# Reading the interface of a minibinder against MgtE

The target was the magnesium transporter MgtE intracellular domain-containing protein from Desulfovibrionaceae.

Target sequence, possibly one domain of the protein: MIGSLGFDLTDHHEEVKDVVEAVVESSNVVRSVVTPPQAIAAEAKDNSKAAPKEAAKPATMPEADWKALKAKEDELARKERSLRTLEQNLDKKLAELNDLEKRLKKMIADADVLKDKKIKHLVGVYTAMKAKQAAQVIESLDIDLAVKILSGMRGRSAGAILGYVSPKKAAKLSEELTKLQTPLEE

Starting minibinder sequence: SNGGMTAAERRRERRIRRMLIEFLEAIQDFIEENEDDPDLADDVATHRANWRELKKVFDRFFAANQ

Predicted starting complex, target first:
């Protein structure tokens, strides 16, 4: 089934005949009125040089008309197979992308959980230190990590630490604390 | 004001405000408890400097008309 120009998800609804007509129209969608159907038959004419195996034709049809009809039929069959193959490849790629998306979302979620657990552990460590000692360690940390640790601590404990850091670092930490986008620990 | 902020943004801002107030209070308490101790004079001076820096940030962010 070629859900076709709309895709199957658009309700498609149509039989092979409708899909074939939509494909022909979409190949000329903007200019379909400019290109008569004979141009498509002319291309099929080149393909019809490989005469069909089936030579039996209706007795009431002129040979030229029968060859043109047969050539058109063969062309449509080739296009149908090509579109079916493309649809199958697209379905496989969509399934692969969906699987990859799920794996990436899980990997990101697992990494976030591990990062949060490490931050909570560090909060516990710094809470147990004397504030002056904790400030000395905070001085050596990357600013982003220091902000996360301080924001995860009880406010009075973090404030006691912030009192001991160098004034230069205190200014920077204070600015970065106002920029927090993640929820603060209560 | 109200036109530009969601409820979640207002909650986050209140939490940051409360956190910074607690920081200022902890630093101020240390200063008040120890300002007369000559052995802690350097630490008190550092706490005063840090209080001023944090207060500047707090006022810039939260104290409209104040």
């Amino acid at each position: 089934m070629i859900g076709s120009l709309g895709f199957d998800l658009t309700d498609h609804h149509e039989e092979v005949k409708d899909v074939v007509e939509a494909v022909v129209e979409s190949s000329n969608v903007v200019r379909s009125v400019v290109t008569p159907p004979q141009a498509i038959a002319a291309e099929a004419k080149d393909n019809s040089k490989a005469a069909p195996k089936e030579a039996a034709k209706p007795a009431t049809m002129p040979e030229a008309d029968w060859k043109a009809l047969k050539a058109k039929e063969d062309e449509l069959a080739r296009k149908e197979r090509s579109l079916r193959t493309l649809e199958q490849n697209l379905d496989k790629k969509l399934a692969e992308l969906n699987d990859l998306e799920k794996r990436l979302k899980k990997m990101i979620a697992d990494a976030d959980v591990l990062k949060d657990k490490k931050i909570k552990h560090l909060v516990g460590v710094y809470t147990a230190m004397k504030a002056k000692q904790a400030a000395q360690v905070i001085e050596s940390l990357d600013i982003d990590l220091a902000v996360k640790i301080l924001s995860g601590m009880r406010g009075r404990s973090a404030g006691a630490i912030l009192g001991y850091v160098s004034p230069k670092k205190a200014a920077k930490l204070s600015e970065e604390l106002t920029k927090l986008q993640t929820p603060l620990e209560e | 004001s109200n036109g530009g902020m969601t409820a979640a943004e207002r909650r986050r801002e209140r939490r940051i405000r409360r956190m910074l107030i607690e920081f200022l209070e902890a630093i101020q308490d240390f200063i008040e408890e120890n300002e007369d101790d000559p052995d802690l004079a350097d630490d008190v001076a550092t706490h005063r400097a840090n209080w001023r820096e944090l207060k500047k940030v707090f006022d810039r962010f939260f104290a409209a008309n104040q």

Every structure and every verdict on binding here was predicted by computer, and none was measured.

## Helix 2 and the target surface from P167 to T178

The first step, E53→I/F61→L in the binder's helix 2, was favored by the calculation. E53 had rested against target A171, and the nonpolar isoleucine reached target P167 as well, while L61 kept the phenylalanine's contact with target T178. Nearby, binder L54 gained target L162, though binder N50 stopped packing against target G163 and binder V57 left target S174 and E175. Neither mutation could be credited alone, and both entered the incumbent, the best design so far.

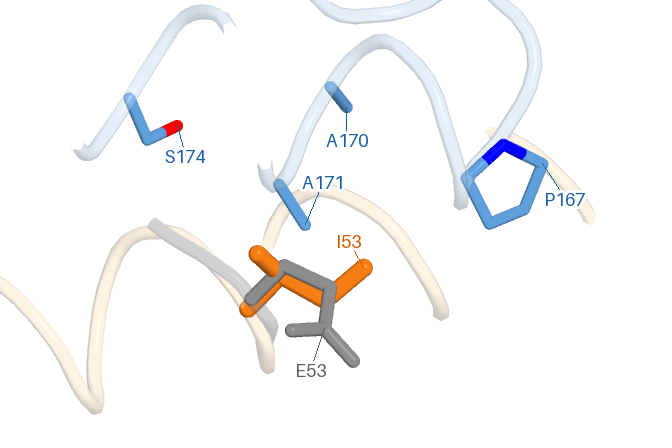
E53→I near target P167, A170, A171 and S174, with the old side chain gray, the new one orange and target residues blue. These views use one predicted model apiece and draw its polar contacts as dashes; the text counts only contacts that most of the models share.

Next came I21→M/I53→E/F62→V, which was expected to help and became the incumbent. Position 21 in helix 1 and position 62 in helix 2 had no lasting contact with the target before or after, and the restored glutamate kept target A171 but gave up P167. Elsewhere, binder L20, N50 and V57 settled against target L177, G163 and S174, respectively. The helices may have seated differently, but the mutated residues' own contacts did not explain the gain.

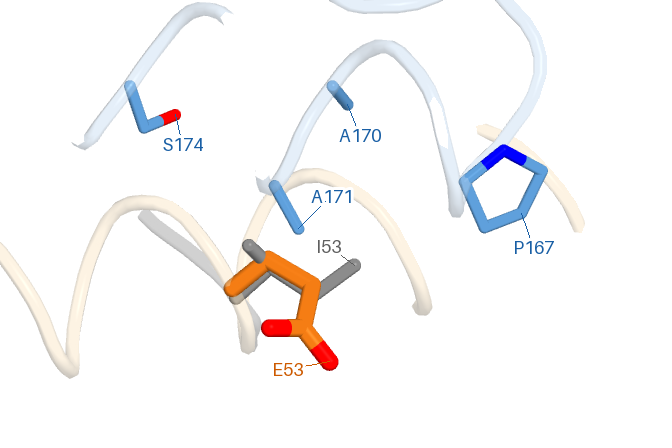
I53→E beside target P167, A170, A171 and S174.

## The target stretch from G155 to V165 and its flanks

The calculation strongly disfavored E22→W/D29→F/H47→Q. In helix 1, E22 had hydrogen-bonded to the backbone of target G155, and D29 had formed a salt bridge with target R156. In helix 2, H47 had bonded to the backbone of target G163 and leaned on Y164. With these polar residues replaced together, the binder could not be placed reliably, and no single mutation could be blamed.

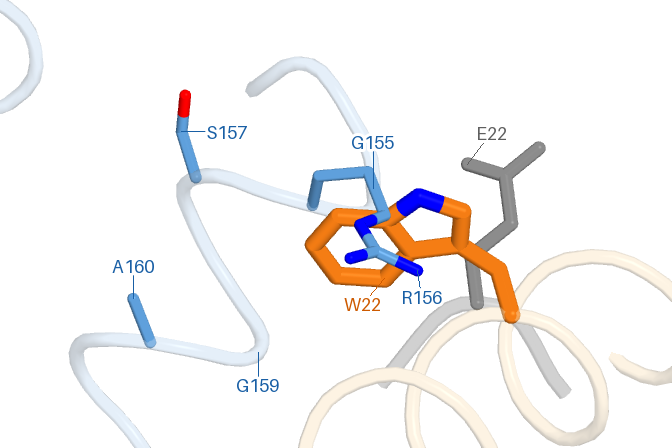
E22→W laid onto the earlier design's pose, near target G155, R156 and G159.

R12→Y/D43→Y, one mutation in each helix, was expected to hurt badly. R12 had lain against target Q181, while D43 had paired with target K132 and touched Y164. Tyrosine is bulkier than aspartate and offers a lysine no negative charge, which may have mattered, but the prediction gave no dependable complex in which to check.

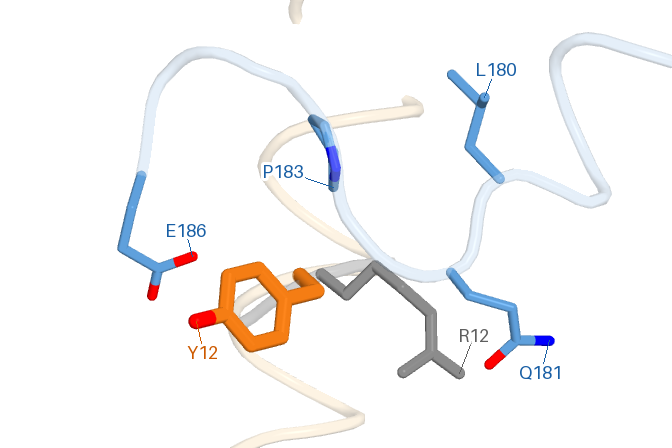
R12→Y superimposed on the earlier pose, with target L180, Q181, P183 and E186.

On its own, H47→M was heavily disfavored, leaving the binder's position uncertain. The histidine had combined packing against target G163 and Y164 with a hydrogen bond to the G163 backbone. Glycine leaves its backbone accessible, and methionine can cover such a surface but cannot donate a side-chain hydrogen bond. The loss of that bond, or of the ring's flat shape, was the likely cost.

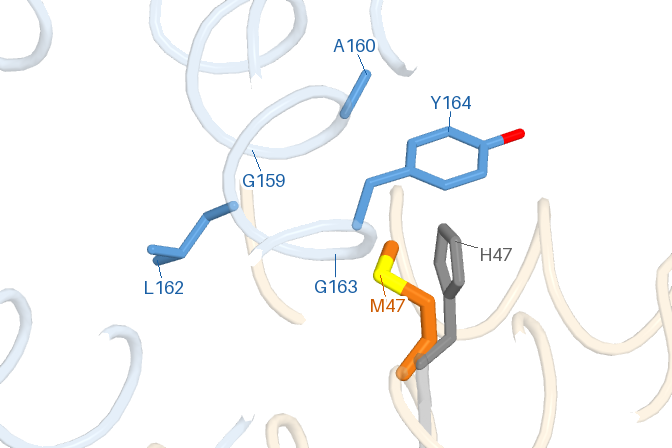
H47→M laid onto the earlier pose, beside target L162, G163 and Y164.

With E22→I, the calculation disfavored the variant. The isoleucine still lay against target G155 and also touched R156, but the glutamate's hydrogen bond to the G155 backbone was gone. Extra nonpolar contact apparently did not repay the loss of a polar partner there.

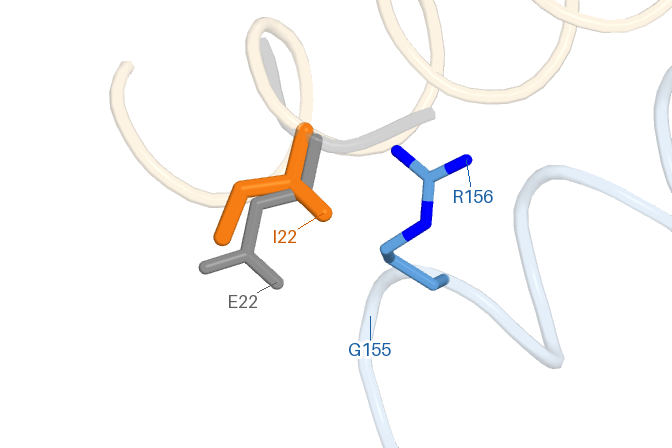
E22→I next to target G155 and R156.

N50→H, in helix 2, was expected to hurt a great deal. The asparagine had hydrogen-bonded to the backbone of target L162, G163 and V165 while fitting against G163 and A170. Its small amide can both donate and accept hydrogen bonds, and a larger ring probably could not match that geometry. No trustworthy arrangement of the two chains emerged.

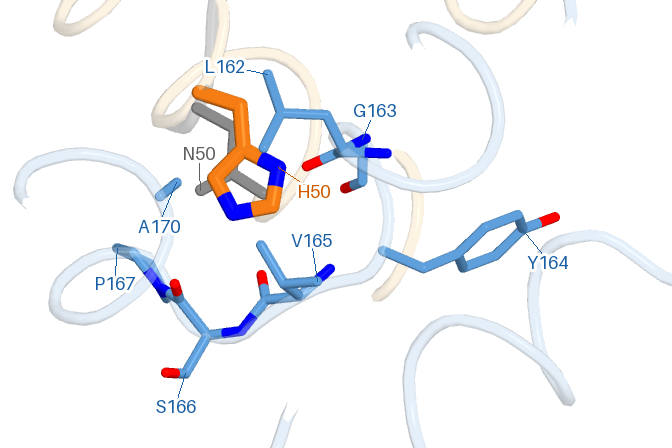
N50→H overlaid on the earlier pose, among target L162, G163, V165 and A170.

The helix 2 pair D43→E/H47→W was strongly disfavored. Glutamate preserved the charge that had faced target K132, whereas tryptophan put a much larger ring where histidine had met target G163 and Y164. Chemistry made the tryptophan the likelier cause, although this step did not separate the two and yielded no reliable complex.

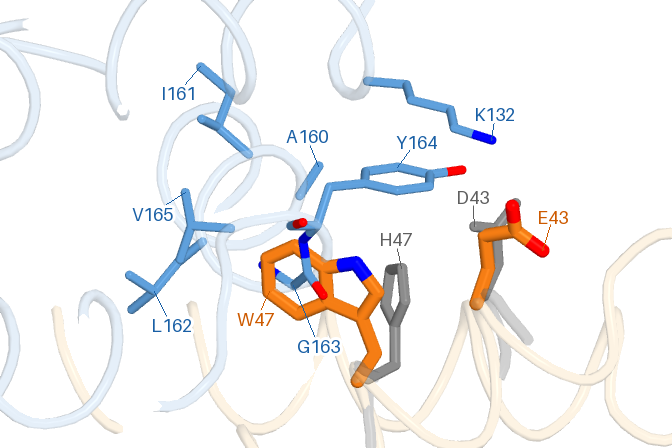
D43→E/H47→W laid onto the earlier pose, with target K132, G163 and Y164.

R15→V/H47→S was likewise expected to hurt severely, and its docking remained unresolved. R15, in helix 1, had lain along target P183, E185 and E186 and bonded to the E185 backbone, which a valine side chain cannot do. Serine was probably too short to replace histidine at target G163 and Y164. Either loss could have contributed.

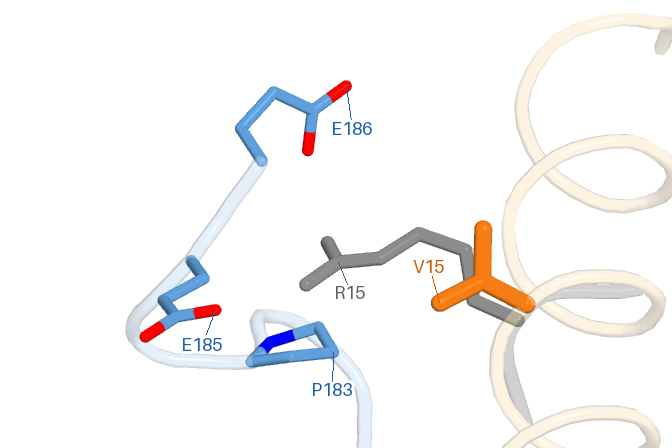
R15→V superimposed on the earlier pose, near target P183, E185 and E186.

The calculation also disfavored H47→E by a wide margin and found no convincing placement for it. A charged glutamate cannot donate a hydrogen bond to a backbone carbonyl, as histidine presumably did at target G163. Since both a nonpolar and an acidic replacement had fared poorly alone, the site seemed to need histidine's particular blend of shape and hydrogen bonding.

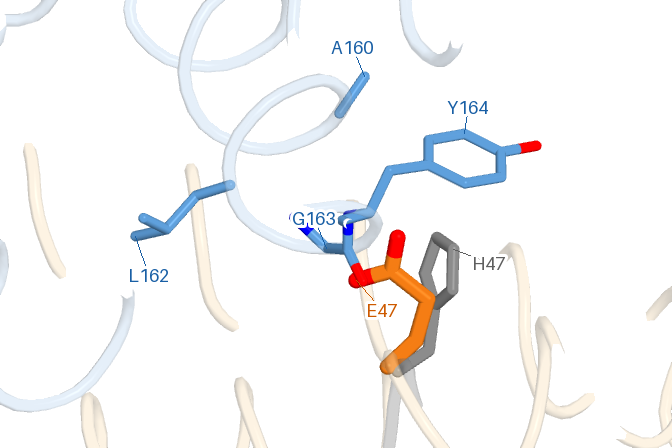
H47→E laid onto the earlier pose, beside target A160, L162, G163 and Y164.

D29→E was expected to make little difference, and the incumbent stayed. The longer acid formed the same salt bridge with target R156, suggesting that the flexible arginine could accommodate either reach.

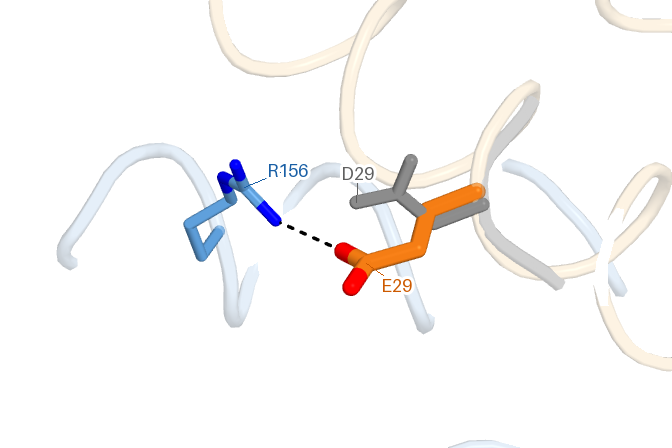
D29→E facing target R156.

The step F23→Y/D29→G/N50→S was disfavored. In helix 1, tyrosine kept the phenylalanine's contacts with target G155, A158, G159, L162 and L177, but glycine gave up the salt bridge to R156. Serine bonded to the backbone of target V165, without asparagine's bonds to L162 and G163. Binder E22 also lost its bond to target G155, while binder E53 shifted from target A171 to P167 and binder L54 gained target A170. The thinner polar network was a plausible cause, though a cost from tyrosine's hydroxyl could not be excluded.

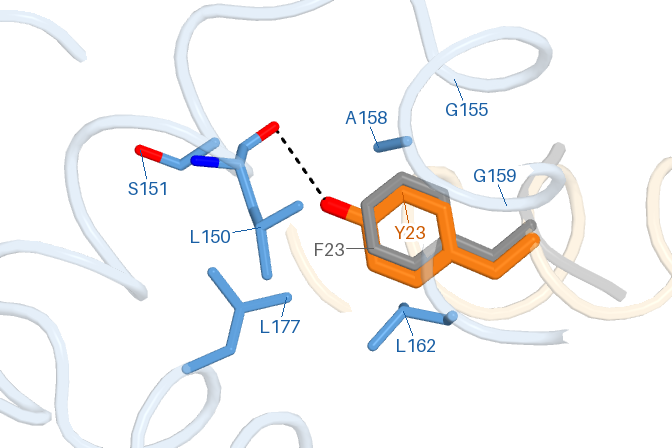
F23→Y among target G155, A158, G159, L162 and L177.

## Around target S174 and the C-terminal tail

L54→V, in helix 2, was favored by the calculation and was carried into the incumbent. Leucine had rested on target L162, whereas the shorter valine only grazed S174. Meanwhile, binder E22 gained contact with target R156, and binder E53 with target P167. The smaller side chain may have let other residues sit closer, since its own contacts did not account for the benefit.

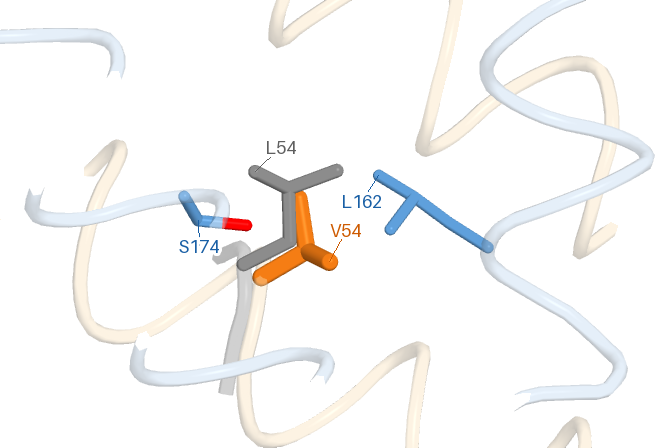
L54→V with target L162 and S174.

Against this incumbent, R12→P/D43→L/V57→I was expected to hurt greatly. R12 had only brushed target L180 and Q181, but proline can disrupt a helix. Leucine removed the charge that paired with target K132, and isoleucine added bulk where V57, in helix 2, met target S174 and E175. The binder had no well-defined placement, and these possible causes could not be separated.

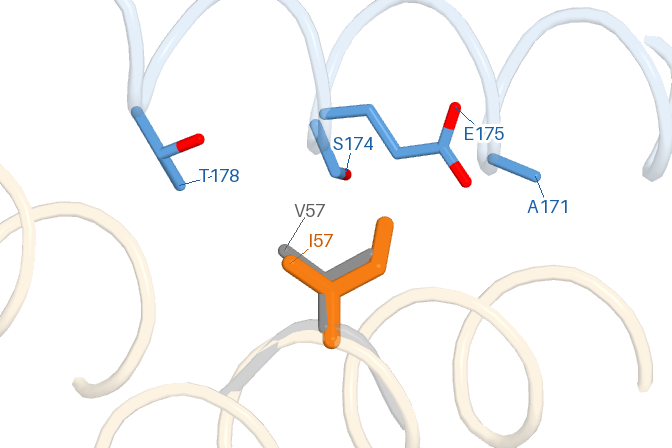
V57→I overlaid on the earlier pose, near target A171, S174, E175 and T178.

The calculation was indifferent to R15→T, which was not kept. In this incumbent the arginine only skimmed target P183, and threonine made no persistent contact, so there was apparently little to lose.

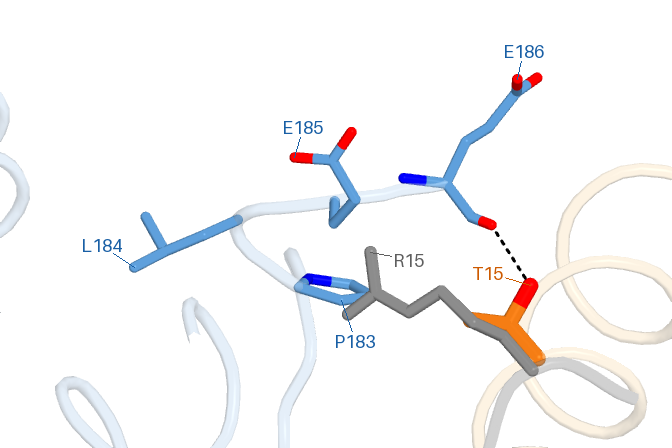
R15→T near target P183, L184, E185 and E186.

## Target K132, the central patch and the rim

Taken alone, D43→E came out about even with the incumbent and was not adopted. Glutamate held the salt bridge to target K132 but no longer lay against Y164, suggesting that charge mattered more than that packing. This also pointed to H47→W as the trouble in the earlier pair, although the incumbent had changed since then.

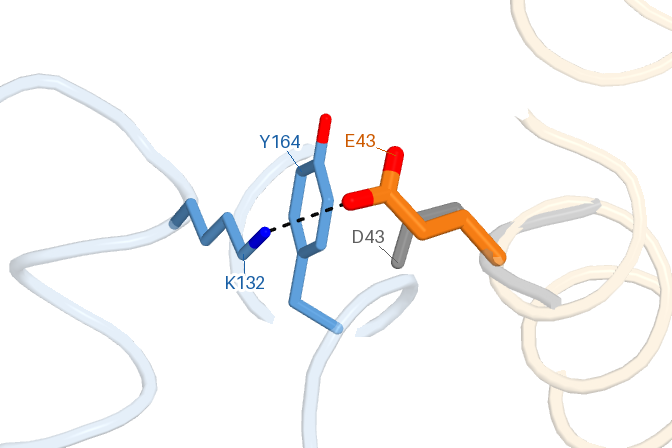
D43→E beside target K132 and Y164.

I27→L, in helix 1, was expected neither to help nor to hurt, so isoleucine remained. It had sat against target L162 and G163, whereas leucine touched those residues and G159 only lightly, and binder N50 lost its packing against target G163. The site seemed to tolerate a looser fit from a nonpolar residue of the same size.

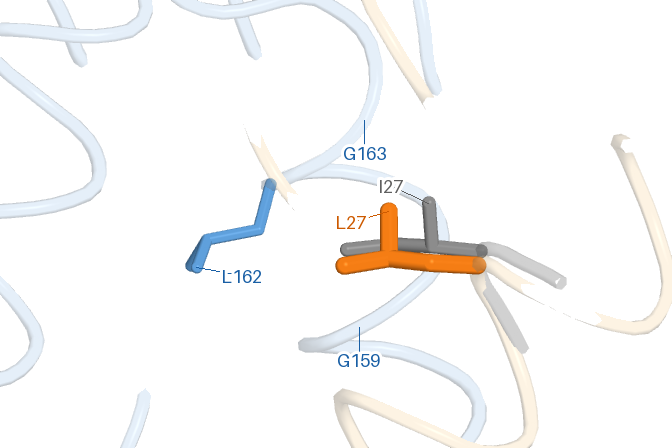
I27→L with target G159, L162 and G163.

R15→N left the prediction essentially unchanged and was not retained. A glancing contact with target P183 gave way to one with E186, and binder R12 gained a hydrogen bond to the backbone of target L180. As with threonine, the result suggested that position 15 contributed little in this incumbent.

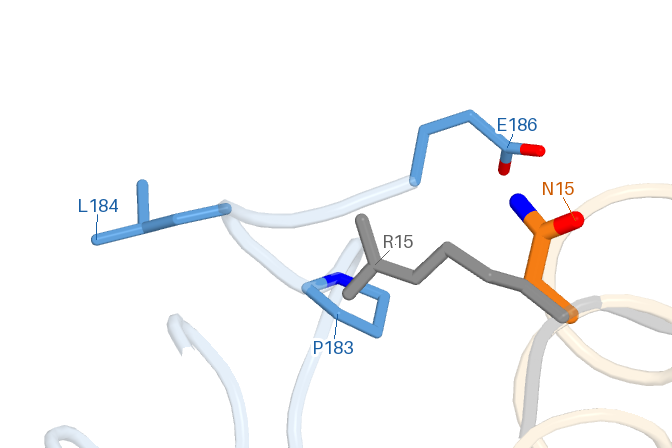
R15→N near target P183, L184 and E186.

## What this target wants from a binder

The best design overall carried I21→M/L54→V/F61→L/F62→V, and the calculation strongly favored it over the start, with a confidently predicted interface.

Its sequence: SNGGMTAAERRRERRIRRMLMEFLEAIQDFIEENEDDPDLADDVATHRANWREVKKVFDRLVAANQ

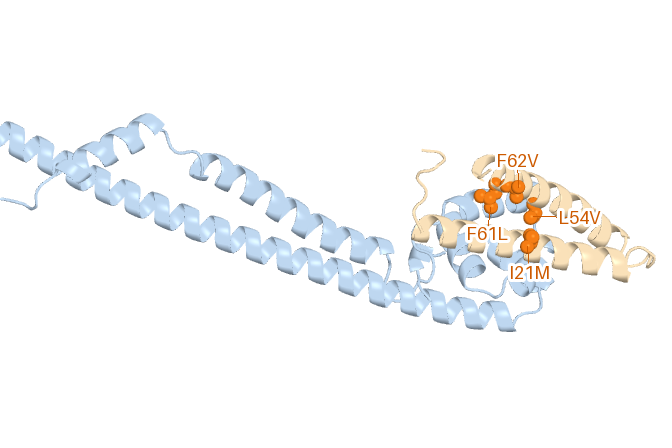
The whole final complex, with the target pale blue, the binder pale orange and the side chains that differ from the start as orange spheres.

The predictions favored a binder that met the target's accessible backbone with well-fitted polar side chains. Binder H47 and N50, bonding to the stretch from target L162 to V165, were the most sensitive positions tested alone, and glutamate was preferred to isoleucine at binder position 22, beside target G155.

Nonpolar binder residues covered the adjoining surface: F23, A26 and I27 over target G159 to G163, F30 on Y164, and I16, M19 and L20 around L177 and T178. Acids at binder positions 25 and 29 paired with target R156, binder D43 with target K132, and binder R60 with target E175. Either acid served at 29 and 43, while most of these other roles rested on modelled contacts alone.

The favored steps left that network intact, placing valine at binder position 54 and, only in combinations, other nonpolar residues at 21, 61 and 62. Position 15 tolerated smaller polar residues. The predictions argued against replacing H47 or N50, against trading a backbone hydrogen bond for nonpolar contact and, less certainly because other mutations came along, against removing the acids that faced target K132 and R156.